Substitutions in a nanobody against HPr

The target is the phosphocarrier protein HPr from Bacillota.

Target sequence: MIEKTIVIQLASGLHARPASDFVQLANKFKAEIYLQKGEKHVNAKSILSLLALAATKGSSVTLQCNGEDESLAVEMLSEFLNKQEDGERP

Starting nanobody, numbered sequentially along the chain: QVQLVESGGGLVQAGGSLRLSCAASGFTFSILVMAWFRRAPGKEREFVAAIDIDNGRTFYTDSVKGRFTISRDHAKNTVSLQMNSLRPEDTAVYYCATTTSTDYKLYWGQGTRVTVSA

Computed backbone of the complex, before any changes:
Amino acid sequence: MIEKTIVIQLASGLHARPASDFVQLANKFKAEIYLQKGEKHVNAKSILSLLALAATKGSSVTLQCNGEDESLAVEMLSEFLNKQEDGERP
Amino acid sequence: QVQLVESGGGLVQAGGSLRLSCAASGFTFSILVMAWFRRAPGKEREFVAAIDIDNGRTFYTDSVKGRFTISRDHAKNTVSLQMNSLRPEDTAVYYCATTTSTDYKLYWGQGTRVTVSA
């Protein structure tokens, strides 16, 4: 299990399109993936659970990944949350 | 079954460039993510770069940003890592890794050695 604390840099936080994109990315991994904000601890693979976290830009969240692919999951998902722009080339 | 074949490793002087390739074969299903990790002598395997195959979104560890570029050839299920401005500390065995939509297993290549001499 790997944990990493990230301050969300997404302009819209984990709402609307960014929340959907994050869930889609999370579901590409076999690892169990959770996000914690304060006392809330939610399954990052469920859009409804993720939206309930109500994480906004500047929120401090703890990403928890546990499984065979936890190292890849934690790196890609933490970078997703740290992005300030979506200008990455294809 | 999925097979990953890395190529392009070798010996290069500091400041030089190499282009690694990873070809995925043996499948009829969607590759979800392709990534590069590396293991330097005496260190643990570390993340280098990844690409989401569906949308082309790229991800990099801080130490390679601006120097390394991961890219895809969607039609050939090939992912490349262009490594510019190489430093001796980039010396490592570079491994390609992927996940698939069918079994969600993490697959690894055998690695390709990159040596950067001062």
């Amino acid at each position: 299990m790997i944990e990493k604390t990230i301050v969300i840099q997404l302009a819209s936080g984990l709402h609307a399109r960014p929340a959907s994109d994050f869930v889609q990315l999370a579901n590409k991994f076999k690892a169990e993936i959770y996000l914690q904000k304060g006392e809330k601890h939610v399954n990052a693979k469920s859009i409804l659970s993720l939206l309930a976290l109500a994480a906004t830009k500047g929120s401090s969240v703890t990403l928890q990944c546990n499984g065979e692919d936890e190292s890849l999951a934690v790196e890609m998902l933490s970078e997703f949350l740290n992005k300030q722009e979506d200008g990455e080339r294809p | 079954q999925v097979q990953l074949v890395e190529s392009g490793g070798g010996l290069v002087q500091a400041g030089g460039s190499l282009r690694l390739s990873c070809a995925a074969s043996g499948f009829t299903f969607s590759i979800l993510v392709m990534a590069w990790f590396r293991r330097a002598p005496g260190k643990e395997r570390e993340f280098v770069a990844a690409i989401d195959i569906d949308n082309g979104r790229t991800f990099y560890t801080d130490s390679v940003k601006g120097r390394f570029t991961i890219s895809r050839d969607h039609a050939k299920n090939t992912v490349s890592l262009q490594m510019n401005s190489l430093r001796p500390e980039d010396t490592a065995v570079y491994y390609c890794a992927t996940t698939t939509s069918t079994d969600y297993k993490l697959y690894w290549g055998q690695g390709t050695r990159v040596t950067v001499s001062a």

All structures and binding outcomes here are computed predictions, not measurements.

We begin with T99V in CDR3, where the threonine only grazes target K28 and D69. Predicted binding is essentially unchanged, and the starting design remains the template. The valine rests against target F29, but this small hydrophobic contact apparently adds little.

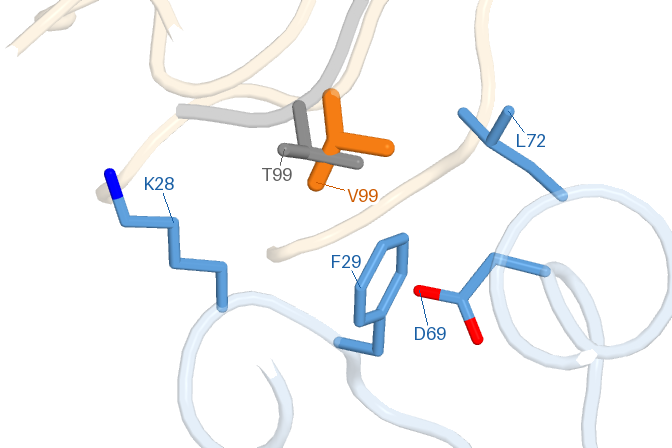
T99V, with the old side chain in gray, the new one in orange, and target K28, F29, D69 and L72 in blue. These views use one predicted model apiece and draw its polar contacts as dashes; a bond that most other predictions lack is treated as absent in the text.

Y104P replaces a CDR3 tyrosine that lies against target K28 and K30. The variant is a better predicted binder and becomes the template. The proline keeps K30 and gives up K28, while binder L106 gains contact with target L72. Proline restricts the backbone, so it may hold the loop in a shape that suits this surface.

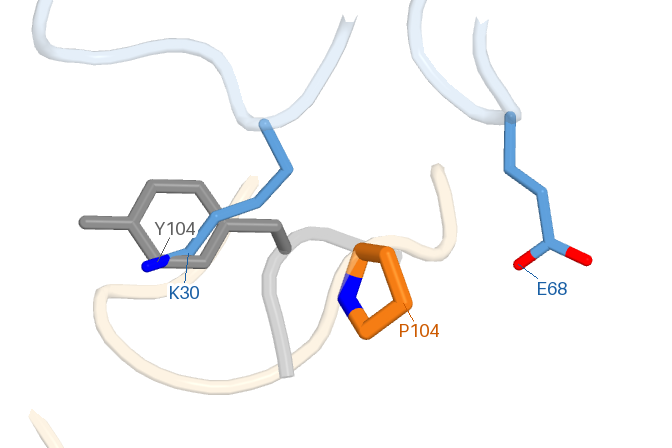
Y104P beside target K30 and E68, with the old binder laid onto the new pose.

L106D puts a carboxylate in place of that CDR3 leucine, which now touches target D69 and L72. Predicted binding is sharply reduced. The variant cannot be placed reliably on the target, so we can only infer that an acid sits poorly between the acidic D69 and the hydrophobic L72.

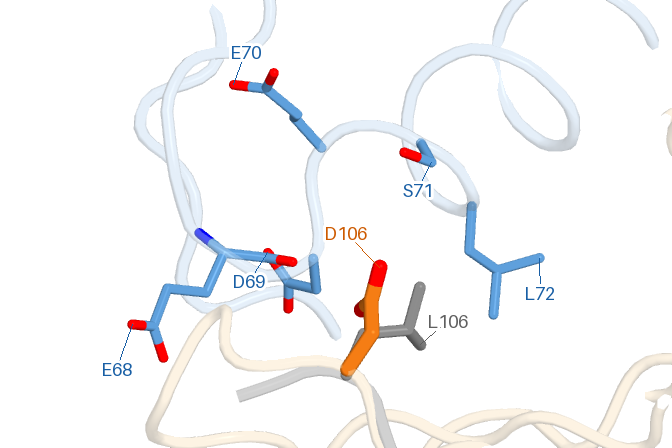
L106D laid onto the template's pose, near target E68, D69, E70, S71 and L72.

In this template, binder T99 leans on target D69, and T99Y exchanges it for an aromatic ring. The result is far inferior by the score. No dependable complex emerges; a plausible reading is that the space near target F29 and D69 cannot take a broad, rigid side chain.

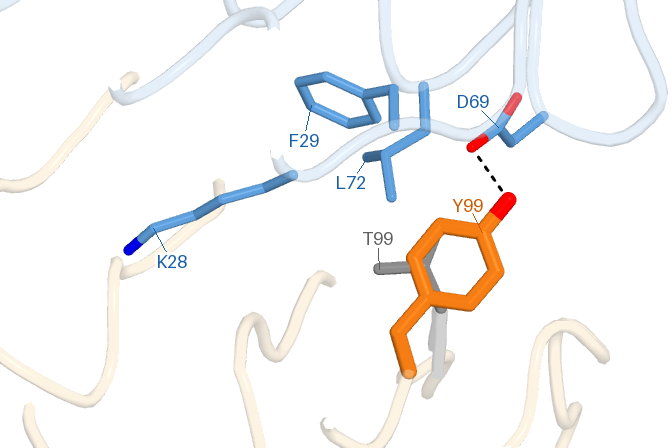
T99Y with target K28, F29, D69 and L72.

The next step moves to CDR2 with A50M, at an alanine that meets M76 on a target helix. This variant is predicted to bind much worse, and its position on the target is uncertain. If a methyl group already reaches M76, there is probably no room for methionine.

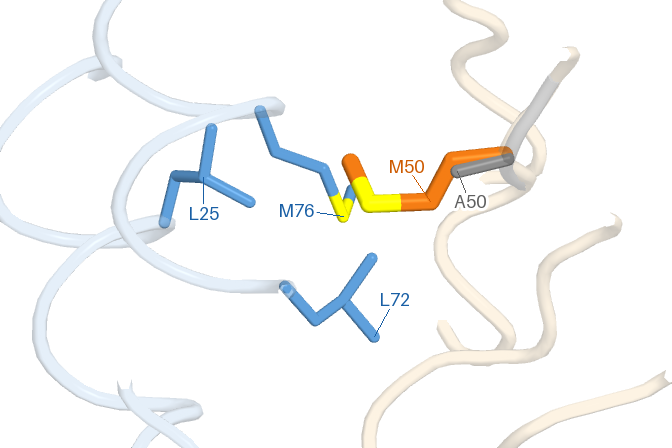
A50M superimposed on the template's pose, with target L25, L72 and M76.

K105H alters a CDR3 residue that makes a backbone hydrogen bond to target E68. It leaves predicted binding about where it was, so the lysine stays. The histidine also hydrogen bonds to E68 and lies against it, suggesting that either residue can serve here.

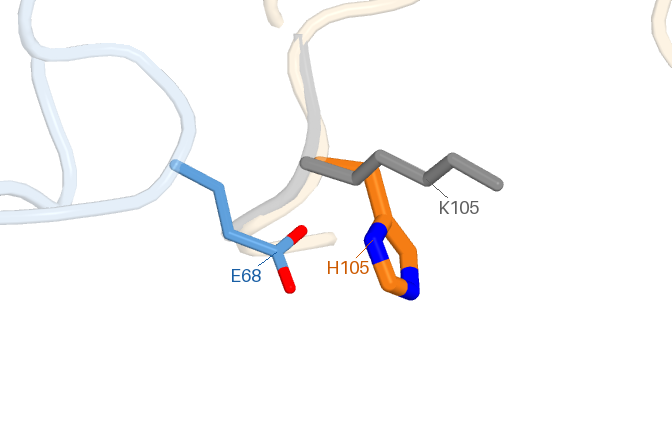
K105H next to target E68.

Binder R57, in CDR2, forms a salt bridge with target D21 but also sits near the positive charge of target K83. Shortening it with R57S makes no appreciable difference to predicted binding, and the template is kept. The serine has no persistent partner on the target. Perhaps the lost attraction and the relieved repulsion roughly cancel.

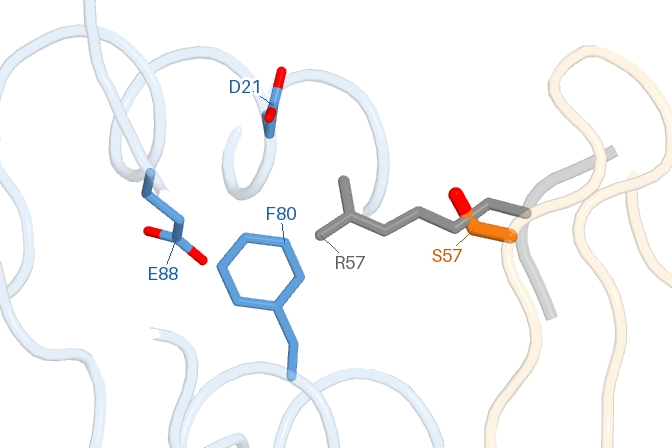
R57S with target D21, F80 and E88.

In CDR1, L32I swaps the leucine resting on target K28 for its isomer. The variant is a poorer predicted binder. Isoleucine still touches K28, so the contacts do not explain the loss, although branching closer to the backbone could subtly change the fit.

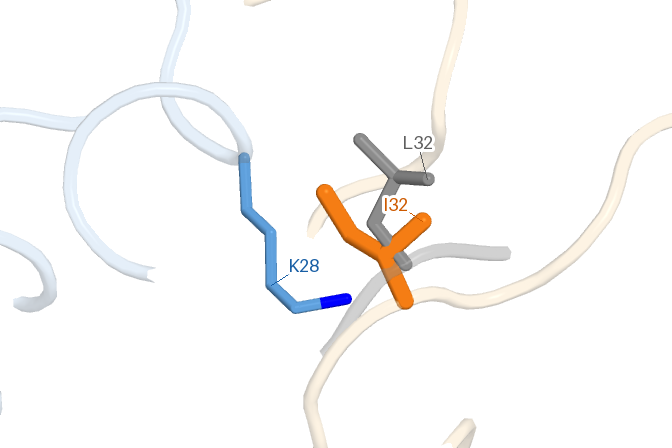
L32I beside target K28.

R57F returns to the CDR2 arginine near target D21 and K83, this time with a hydrophobic ring. The variant is about level with the template by the score and is not carried forward. The phenylalanine trades the salt bridge for contact with target R89. With arginine, serine and phenylalanine faring alike, this position seems to contribute little overall.

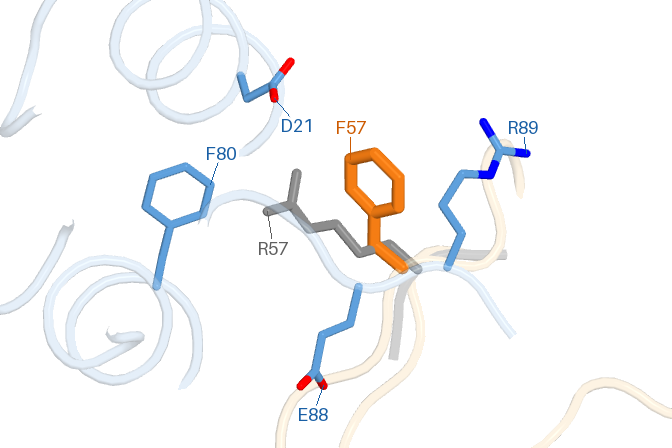
R57F with target D21, F80, E88 and R89.

L106R introduces a positive charge where the CDR3 leucine meets target D69 and L72. It is predicted to bind far worse, with no trustworthy arrangement of the complex. One might expect arginine to pair with D69, but both charges have now failed here, which points to the leucine's nonpolar fit as the thing that matters.

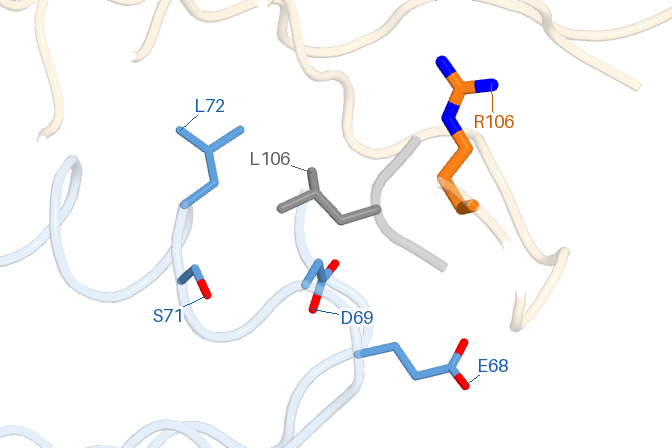
L106R laid onto the template's pose, with target E68, D69, S71 and L72.

L106G removes altogether the side chain that lies on target D69 and L72. Predicted binding is greatly reduced, and again the binding mode is unresolved. Glycine brings neither charge nor bulk, so the likely costs are lost packing and a looser loop.

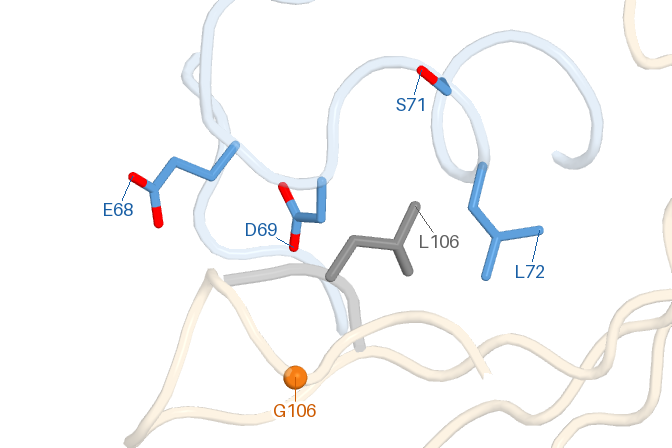
L106G superimposed on the template's pose, near target E68, D69, S71 and L72.

Binder D52, in CDR2, lies against target K28 and forms a salt bridge with it; D52I makes this position hydrophobic. The variant is a much poorer predicted binder and has no reliable placement. Isoleucine cannot balance the lysine's charge, and the neighbouring binder D54, which also pairs with K28, is apparently not enough to compensate.

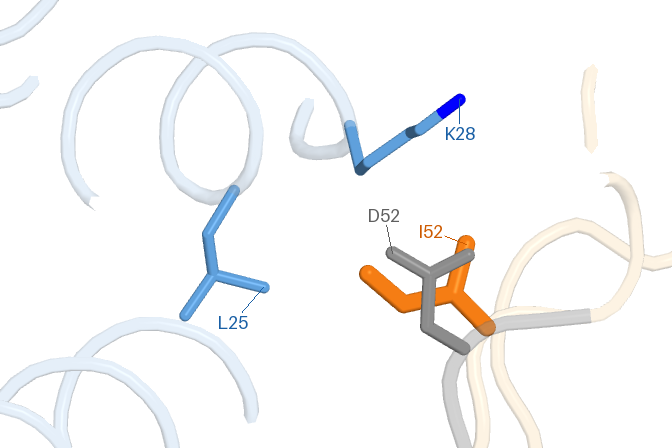
D52I with target L25 and K28.

T99K gives a long, positively charged side chain to the CDR3 position where threonine touches target D69. The variant is far superior by the score and becomes the template, now carrying Y104P and T99K. The lysine forms a salt bridge with D69 and lies along both it and target F29, while binder P104 gains contact with target E68. Valine reached F29 without benefit and tyrosine did badly, so the gain probably comes from a complementary charge on a slender, flexible chain.

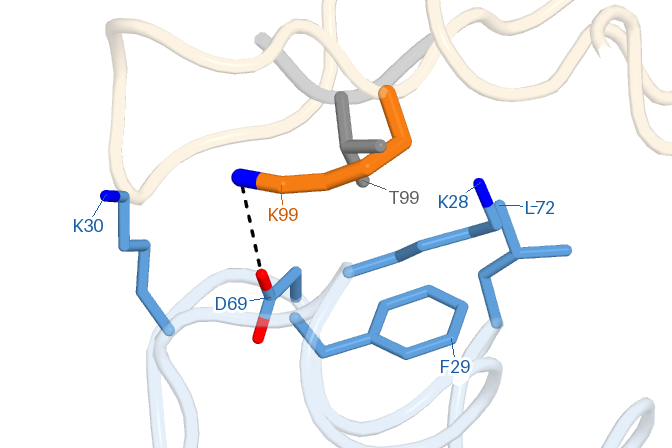
T99K among target K28, F29, K30, D69 and L72.

On this template, L106W enlarges the leucine contacting target D69 and L72 while keeping it largely nonpolar. Predicted binding is strongly reduced, and the modelled complex is too uncertain to read contacts from. Hydrophobicity alone seems insufficient, and the indole is probably too large for the site.

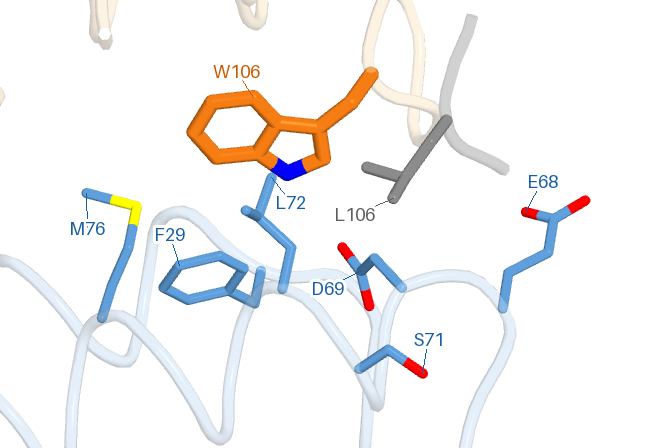
L106W with target F29, D69, L72 and M76 among the surrounding residues.

L106P replaces the same leucine, against target D69 and L72, with a compact ring. This variant is predicted to bind much worse. The proline keeps D69 but no longer reaches L72, and binder A35 in CDR1 and F47 in the framework lose L72 as well. The leucine therefore appears to help seat a whole hydrophobic cluster around that target residue.

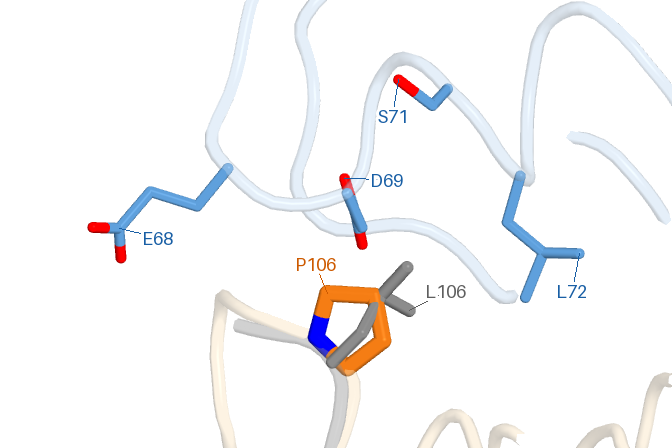
L106P near target E68, D69, S71 and L72.

V33I adds a carbon to the CDR1 valine that sits on target L72 and M76. Predicted binding is effectively unchanged, and the valine is retained. The isoleucine holds those contacts and extends to target K28 and F29. There seems to be room for it, but touching more residues need not mean a better fit.

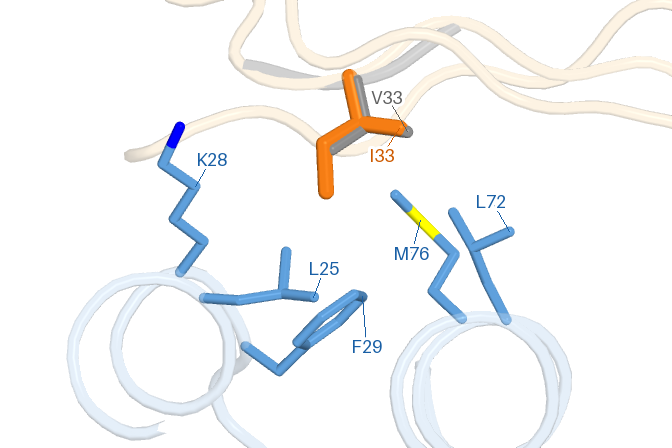
V33I with target L25, K28, F29, L72 and M76.

D103P puts a proline in CDR3 where an aspartate only brushes target K30. The variant is inferior by the score. The proline makes no lasting contact, and the losses lie elsewhere: the backbone hydrogen bond from binder S101 to target K30 disappears, binder P104 leaves target E68, and binder A35 leaves target L72. Constraining the backbone here probably shifts the loop away from its preferred shape.

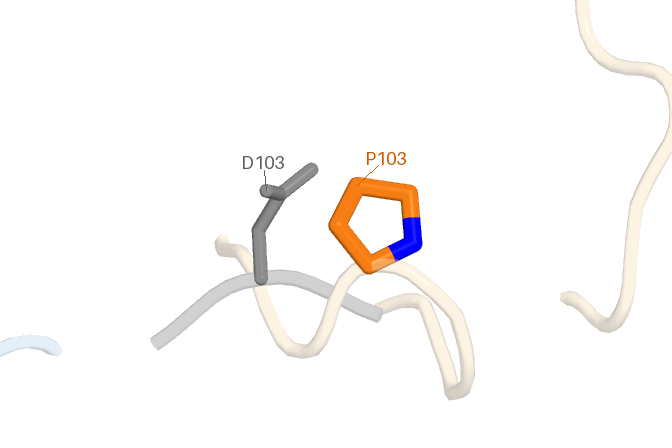
D103P, with no target residue close enough to be drawn.

P104Y restores the starting tyrosine, replacing a proline that now lies against target K30 and E68 and shares a main-chain hydrogen bond with target D69. The result is a far poorer predicted binder. The tyrosine keeps only K30, binder K99 comes away from target F29, and binder S101 loses its hydrogen bond to K30. This suggests that the proline organizes its neighbours, including the lysine at 99.

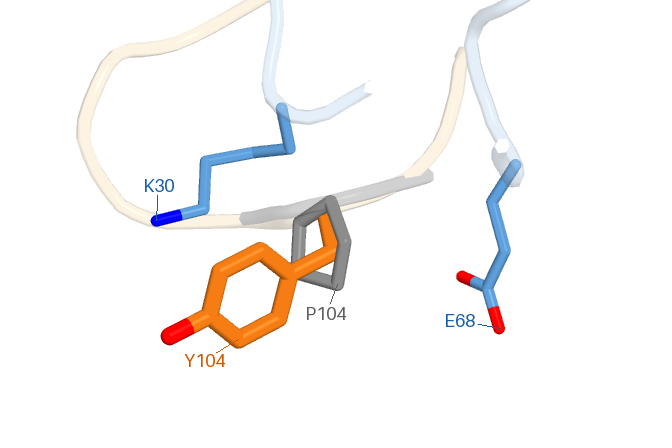
P104Y beside target K30 and E68.

P104R places a flexible, basic residue where that proline meets target K30, E68 and D69. It is predicted to bind far worse. The arginine touches only K30 and forms no salt bridge with the nearby acids. Binder S101 again loses its hydrogen bond, and binder V33 parts from target L72. Since two very different side chains fail similarly, the loop geometry set by proline is the likelier explanation.

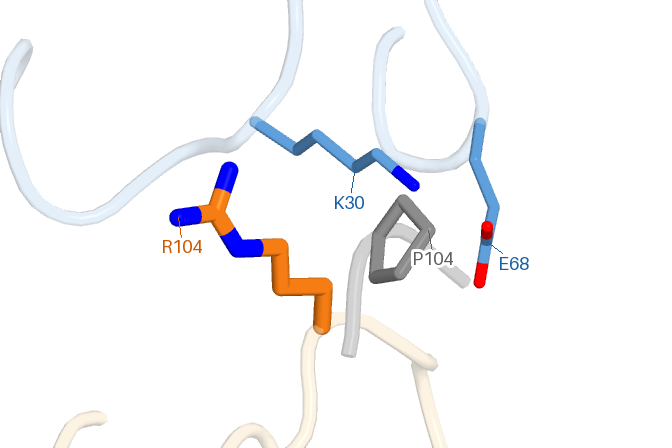
P104R beside target K30 and E68.

The best design in the series carries Y104P and T99K and is predicted to bind far better than the start, with a confidently modelled interface.

Its sequence is: QVQLVESGGGLVQAGGSLRLSCAASGFTFSILVMAWFRRAPGKEREFVAAIDIDNGRTFYTDSVKGRFTISRDHAKNTVSLQMNSLRPEDTAVYYCATKTSTDPKLYWGQGTRVTVSA

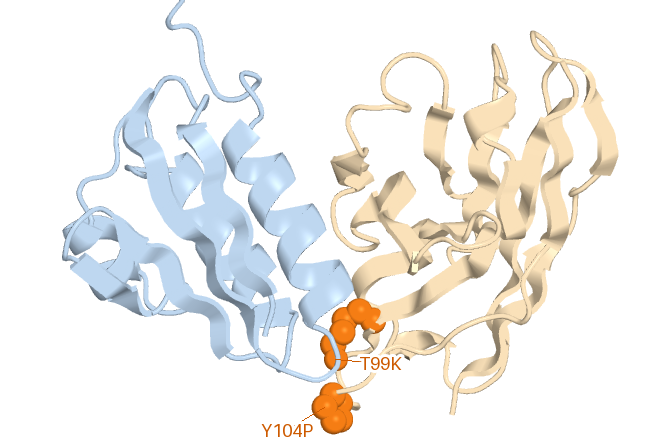
The whole final complex, with the target in pale blue, the binder in pale orange, and the side chains changed by T99K and Y104P as orange spheres.

The predictions favor a binder that fits closely around the helical target residues L72 and M76. Binder V33, A35, F37, F47 and L106 gather on L72, while V33, A50 and F59 cover M76, although A35, F37, F47 and F59 were never varied. Size matters here: position 106 favors leucine over every alternative tried, 50 favors alanine over methionine, and 33 accepts valine or isoleucine.

Around that patch, the predictions favor complementary charges, with aspartate at binder position 52 for target K28 and lysine at 99 for target D69. Leucine at 32 suits K28 better than isoleucine does. Proline at 104 is preferred where CDR3 meets the target loops bearing K30, E68 and D69, whereas binder positions 57 and 105 tolerate the substitutions tried. The changes to avoid are charge, extra bulk or a shorter side chain at 106, a long side chain at 50, tyrosine at 99, loss of the acid at 52, and either adding a proline at 103 or removing the one at 104.